The target is a response regulator transcription factor from a Ktedonobacterales bacterium, and the sequence used here may cover just one domain.

Target sequence: MSYPASLTVLVADPDRAQQQIVAECLRSRYQVVAARSIAETVDVIARSRPQILLLELDMPDGDALPLVRKIREERSTQHMIIACVTRRSAIRDKVTGFQAGADDYIVKPINPETFLWRVVLLSRLRQLTY

The site combines helical residues, including A39, E40, V42, D43, P66, L67 and K70, with loops containing R36, S37 and the stretch from M59 to D63. The binder is a nanobody, numbered sequentially along its chain rather than by an antibody scheme.

Starting nanobody: EVQLVESGGGLVQAGGSLRLFCAASGFTVSDALMAWLRQAPGKRREWVALINREGFILYADSVKDRFTISRDNAKNTVSLQMNSLKPEDTAIYFCARYEGGGNYLWGQGTQVTVSS

Folding the sequences together gives this model.
Amino acid sequence: MSYPASLTVLVADPDRAQQQIVAECLRSRYQVVAARSIAETVDVIARSRPQILLLELDMPDGDALPLVRKIREERSTQHMIIACVTRRSAIRDKVTGFQAGADDYIVKPINPETFLWRVVLLSRLRQLTY
Amino acid sequence: EVQLVESGGGLVQAGGSLRLFCAASGFTVSDALMAWLRQAPGKRREWVALINREGFILYADSVKDRFTISRDNAKNTVSLQMNSLKPEDTAIYFCARYEGGGNYLWGQGTQVTVSS
């Protein structure tokens, strides 16, 4: 049986191996959908209305950070849980990510043994749906 | 059969404006995610502005508040109004339709050159 209020996680990342690892970590508790570019991420958000976005900032079509800001500006998406999951590890990159509106910043590589719990804690902190 | 034809590029002084046009045939622009991308010398092609089927619009940080994407469904065109142009905006600008799987269908591109 699924959870009463199934949550959808969008994994926006161009790396197929990363996509597979994250999906395997999350599939026991979440519906997982994928995107591999900024354009695809925008398209999937419109179609799937995910509650949680795990976003790689370095996409094949460019920098995805502006999408974080735009999500926060739009009433229909402003409460989406957003974690940046990226190799960008400089302090300035992390500060910029949080200032844009990200709820978490996770530097790759992820730890597959604990990643599910990190996402669960994020969803509990941002439970704003009725 | 499906075509994207850009126009409106040219040489302009810094601080000036240009309007690019993209005429689409073989599909309806409002049924697709449409984008403008640019390729500056020595850089990879990167998105500048996009508009999806529902009218969601996104701009790159480098052009936000200076560029405006719009579409005219009656003429089946997508436009890019570029104000307050800077030498850093010098690039070939491409109109594109998102094809899925990380792929775009491209036009031939139009050169924009901004002199200081």

All structures and binding effects described here are computed, and none is measured. Each variant is built on, and compared with, the best design so far, called the incumbent.

Problem: What happens if the binder changes from I to T at position 57, in CDR2, and from Y to W at position 104, in CDR3?

Solution: The pair is predicted to be strongly deleterious, and the starting design stays. Originally, I57 makes a backbone hydrogen bond to target K70, while Y104 rests against target A39 and D61 and hydrogen-bonds to the latter. The variant has no reliable placement on the target. Losing the tyrosine hydroxyl may matter, but neither change is isolated.

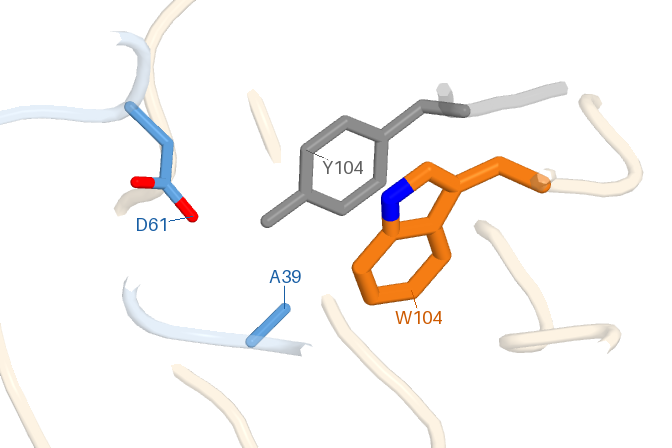
Y to W at position 104 near target A39 and D61, with the old side chain gray, the new one orange and target residues blue. Throughout, dashed lines are the polar contacts of just the one model drawn; a bond that most other predictions lack is treated as absent in the text.

Problem: How does the binder fare with L to N at position 33, in CDR1, and L to P at position 58, in CDR2?

Solution: It ranks far lower, so both changes are dropped. L33 lies against target A39 and V42, whereas N33 hydrogen-bonds to target D43. L58 covers target P66, L67 and K70, but proline reaches only K70. Binder L50 also shifts from target V42 to A39. The new polar contact seems a poor trade for so much hydrophobic packing.

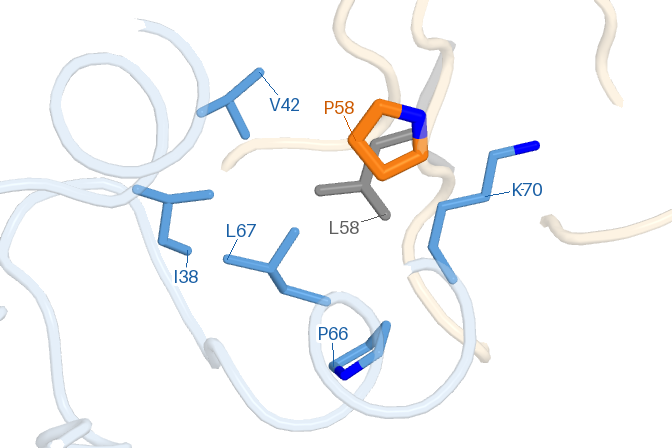
L to P at position 58, with target I38, V42, P66, L67 and K70.

Problem: What about N to S at position 52, in CDR2, with Y to H at position 98, in CDR3?

Solution: The calculation favors this variant, which becomes the incumbent. Position 52 stays peripheral, grazing target V42, and H98 sits against target A39 and E40 as tyrosine did. Elsewhere, binder L33 gains contact with target D43, and binder G101 forms a backbone hydrogen bond to target E40. Smaller side chains may let the loops settle closer, though the credit cannot be divided.

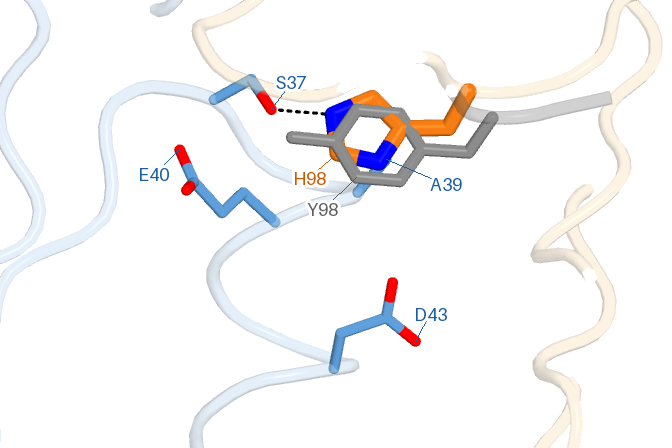
Y to H at position 98, with target S37, A39, E40 and D43.

Problem: What does N to D at position 103, in CDR3, do on its own?

Solution: It is predicted to be beneficial and is carried forward. Neither residue makes a lasting contact with the target, so the contacts do not explain the gain. An effect on loop shape is one possibility.

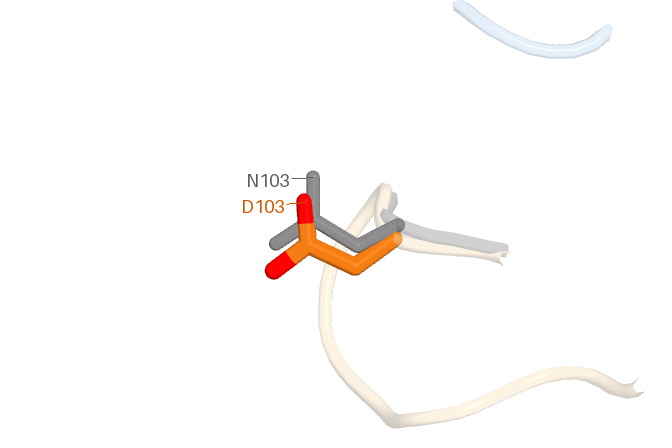
N to D at position 103, with no target residue close enough to be drawn.

Problem: What follows from Y to R at position 59, in CDR2, plus G to W at position 102, in CDR3?

Solution: The modelled interaction gets weaker, and the incumbent stays. Arginine, like tyrosine, only brushes target P66. G102 skims target R36, S37 and P60, while W102 leans on target P14 and P60. A salt bridge between binder K64 and target E73 disappears, which may outweigh the added packing.

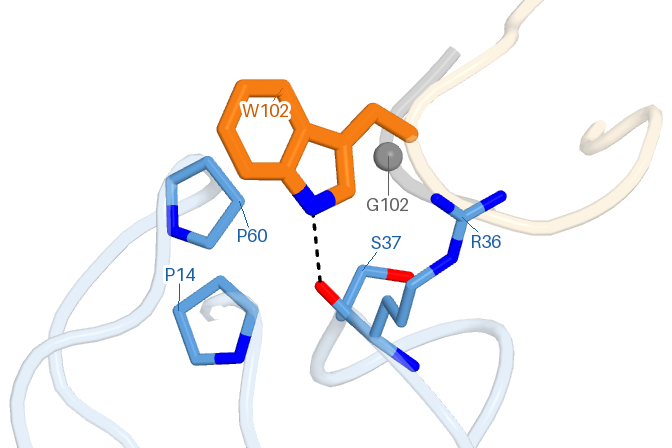
G to W at position 102, with target P14, R36, S37 and P60.

Problem: How does CDR2 respond to E to G at position 54 and I to T at position 57?

Solution: The variant is disfavored by the calculation and set aside. Glycine removes a negative charge near target D43 and makes no sustained contact. I57 only grazes target K70 in this incumbent, while T57 makes a backbone hydrogen bond to it. Both look helpful, so the contacts leave the result unexplained.

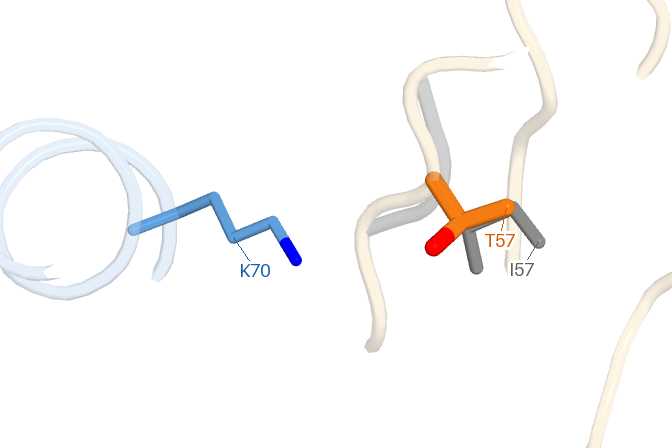
I to T at position 57, with target K70.

Problem: What is the effect of H to F at position 98 and G to P at position 102, both in CDR3?

Solution: The design ranks much lower, and neither change is kept. In the incumbent, H98 rests on target A39 and E40, and G102 lightly touches target R36, S37 and P60. The variant finds no dependable pose. Phenylalanine removes polarity and proline restricts the backbone, but this pairing cannot separate their effects.

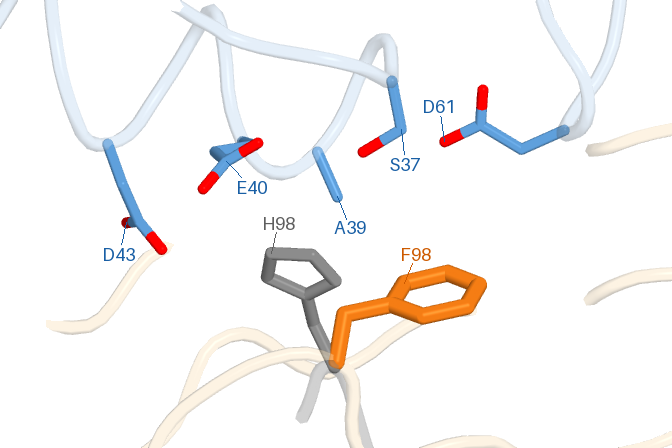
H to F at position 98, laid onto the earlier design's pose, with target S37, A39, E40, D43 and D61.

Problem: What comes of I to V at position 57 together with G to D at position 102?

Solution: The pair is predicted to be roughly neutral, leaving the incumbent in place. V57 makes a backbone hydrogen bond to target K70, where isoleucine has only a glancing contact, and D102 sits more firmly against target P60 than glycine does. These added contacts bring no clear net gain.

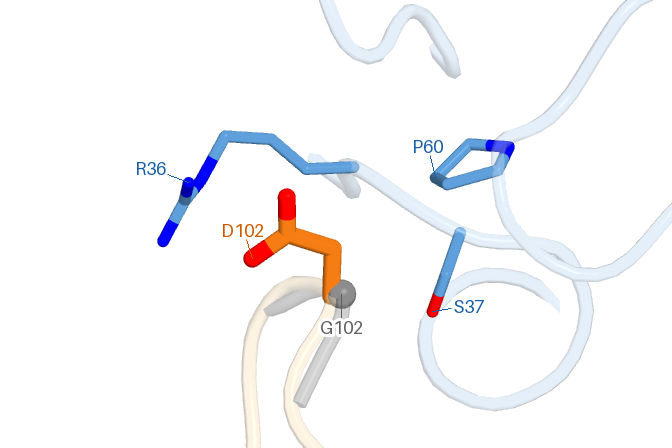
G to D at position 102, with target R36, S37 and P60.

Problem: How does E to L at position 54 perform alone?

Solution: It is predicted to be deleterious and is discarded. Leucine removes the apparent repulsion between binder E54 and target D43 but finds no stable contact of its own. Both variants lacking this glutamate rank lower, which suggests it serves a role the contacts do not reveal.

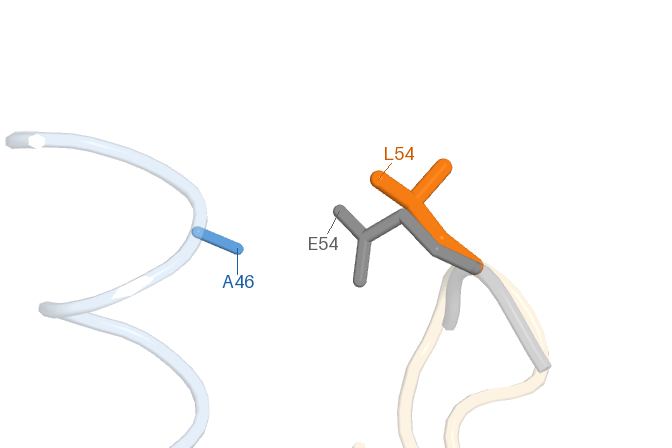
E to L at position 54, with target A46.

Problem: What happens with R to Y at position 53, in CDR2, and G to K at position 100, in CDR3?

Solution: The modelled interaction weakens, so the incumbent holds. R53 forms a salt bridge with target D43, while tyrosine lies against target R47 instead. G100 grazes target E40, but lysine, despite its complementary charge, makes no lasting contact. Binder G101 also loses its backbone hydrogen bond to E40. Either lost polar interaction could contribute.

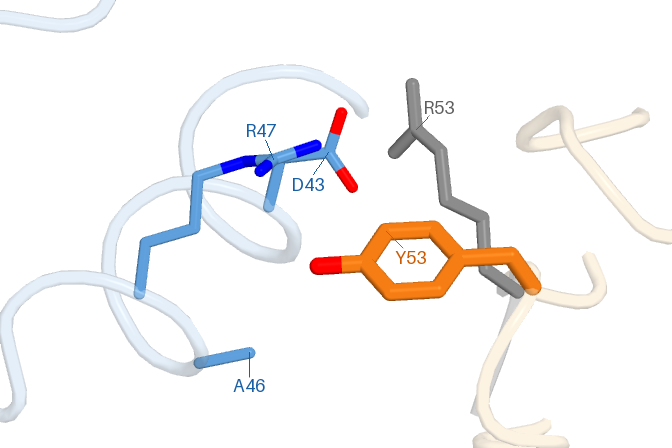
R to Y at position 53, with target D43, A46 and R47.

Problem: How does CDR3 take G to L at position 100 and G to P at position 101?

Solution: The calculation strongly disfavors the pair, and it is dropped. L100 gives up glycine's light contact with target E40. The backbone of G101 hydrogen-bonds to target S37 and E40, whereas P101 lies against target R36. Proline has no backbone NH to donate, and both replacements restrict the loop, which plausibly costs those bonds.

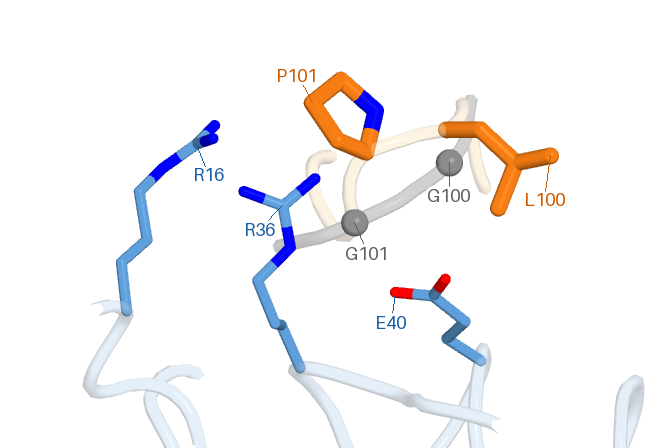
G to P at position 101 and G to L at position 100, with target R16, R36 and E40.

Problem: What results from R to K at position 53 combined with G to P at position 102?

Solution: The modelled interaction gets stronger, and this variant becomes the incumbent. K53 only brushes target D43, giving up arginine's salt bridge. P102 settles against target R36 and P60, which glycine merely skims. Proline may add packing and steady the loop, although neither change is tested alone.

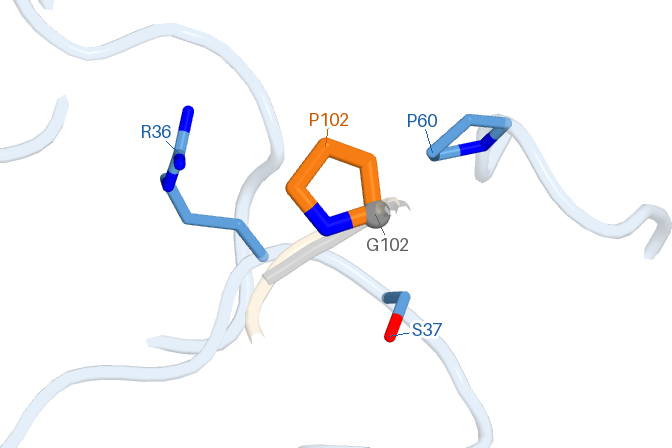
G to P at position 102, with target R36, S37 and P60.

Problem: What does G to K at position 101 do by itself?

Solution: It ranks lower and is not kept. Glycine's backbone hydrogen bonds to target S37 and E40 give way to a faint contact with E40. Binder P102 also leaves target P60, although binder H98 gains a hydrogen bond to target D43. Together with the P101 variant, this suggests that the loop needs glycine here to approach closely.

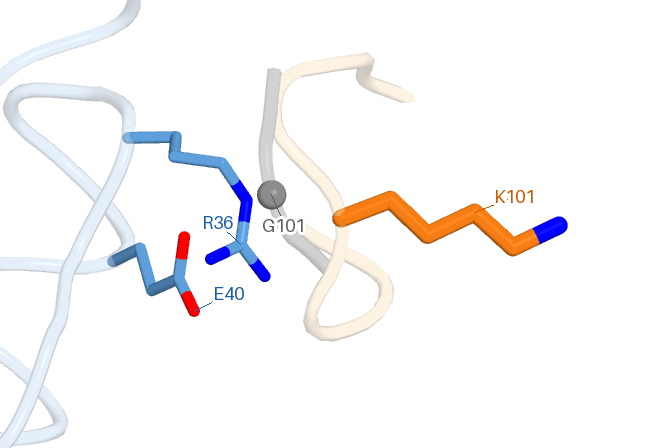
G to K at position 101, with target R36 and E40.

Problem: What is the effect of L to G at position 33, in CDR1?

Solution: The change is disfavored by the calculation, and leucine stays. L33 covers target A39, V42 and D43, while glycine holds no contact. Binder L50 picks up target A39 and binder H98 hydrogen-bonds to target S37, apparently without making up the loss. As the N33 variant also suggests, this patch seems to suit a hydrophobic side chain.

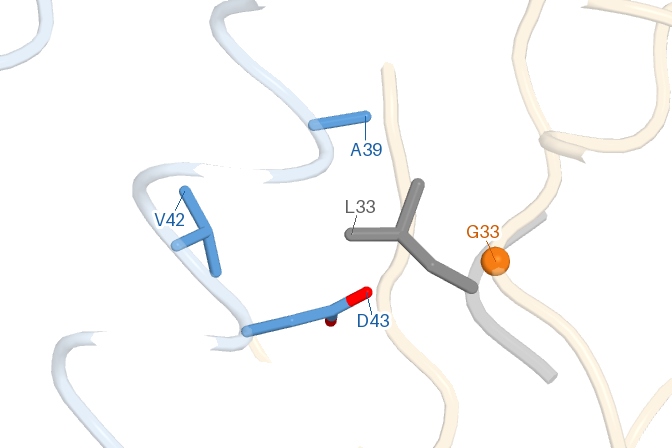
L to G at position 33, with target A39, V42 and D43.

Problem: How does H to F at position 98 fare alone?

Solution: It is predicted to be strongly deleterious and is rejected. H98 sits against target A39 and E40, but with F98 no reliable pose emerges. This change may therefore also account for the result of its earlier pairing with P102. Tyrosine and histidine both fit here, suggesting that a ring beside this acidic surface needs a polar group.

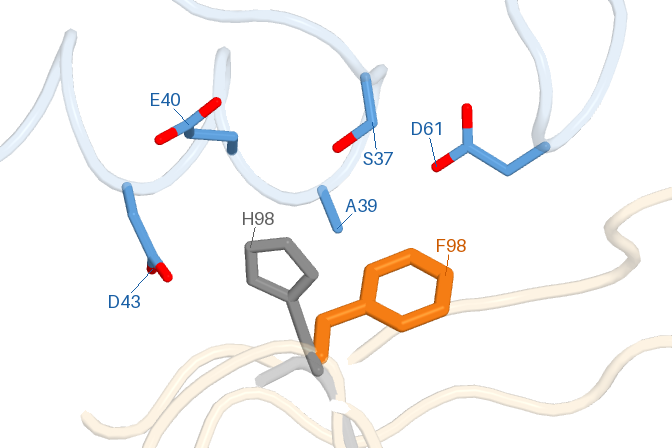
H to F at position 98, laid onto the earlier design's pose, with target S37, A39, E40, D43 and D61.

The best design carries N to S at position 52, R to K at 53, Y to H at 98, G to P at 102 and N to D at 103. It ranks far higher than the start, and its interface is predicted with confidence.

Final nanobody: EVQLVESGGGLVQAGGSLRLFCAASGFTVSDALMAWLRQAPGKRREWVALISKEGFILYADSVKDRFTISRDNAKNTVSLQMNSLKPEDTAIYFCARHEGGPDYLWGQGTQVTVSS

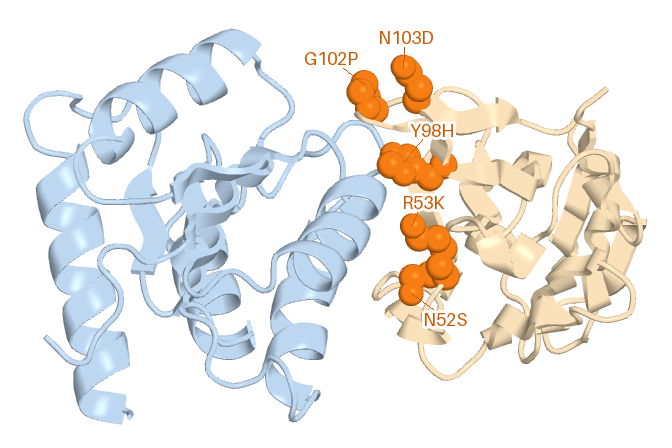
The whole final complex, with the target pale blue, the binder pale orange and side chains that differ from the start as orange spheres.

The predictions favor hydrophobic cover over target A39, V42, P66 and L67, supplied by binder L33, L50, F56 and L58. Binder W47 and Y104 pack against and hydrogen-bond to the loop around target D61, while binder D61 and K64 form salt bridges with target R69 and E73. Of these binder residues, only L33 is tested alone.

In CDR3, the calculation favors a polar ring at position 98, glycine at 101 for backbone bonds to target S37 and E40, and aspartate at 103. Proline at 102, against target R36 and P60, is favored in combination with K53. The predictions argue against phenylalanine at 98, shrinking L33, replacing the glycines at 100 and 101, or removing E54 merely because it sits near a like charge.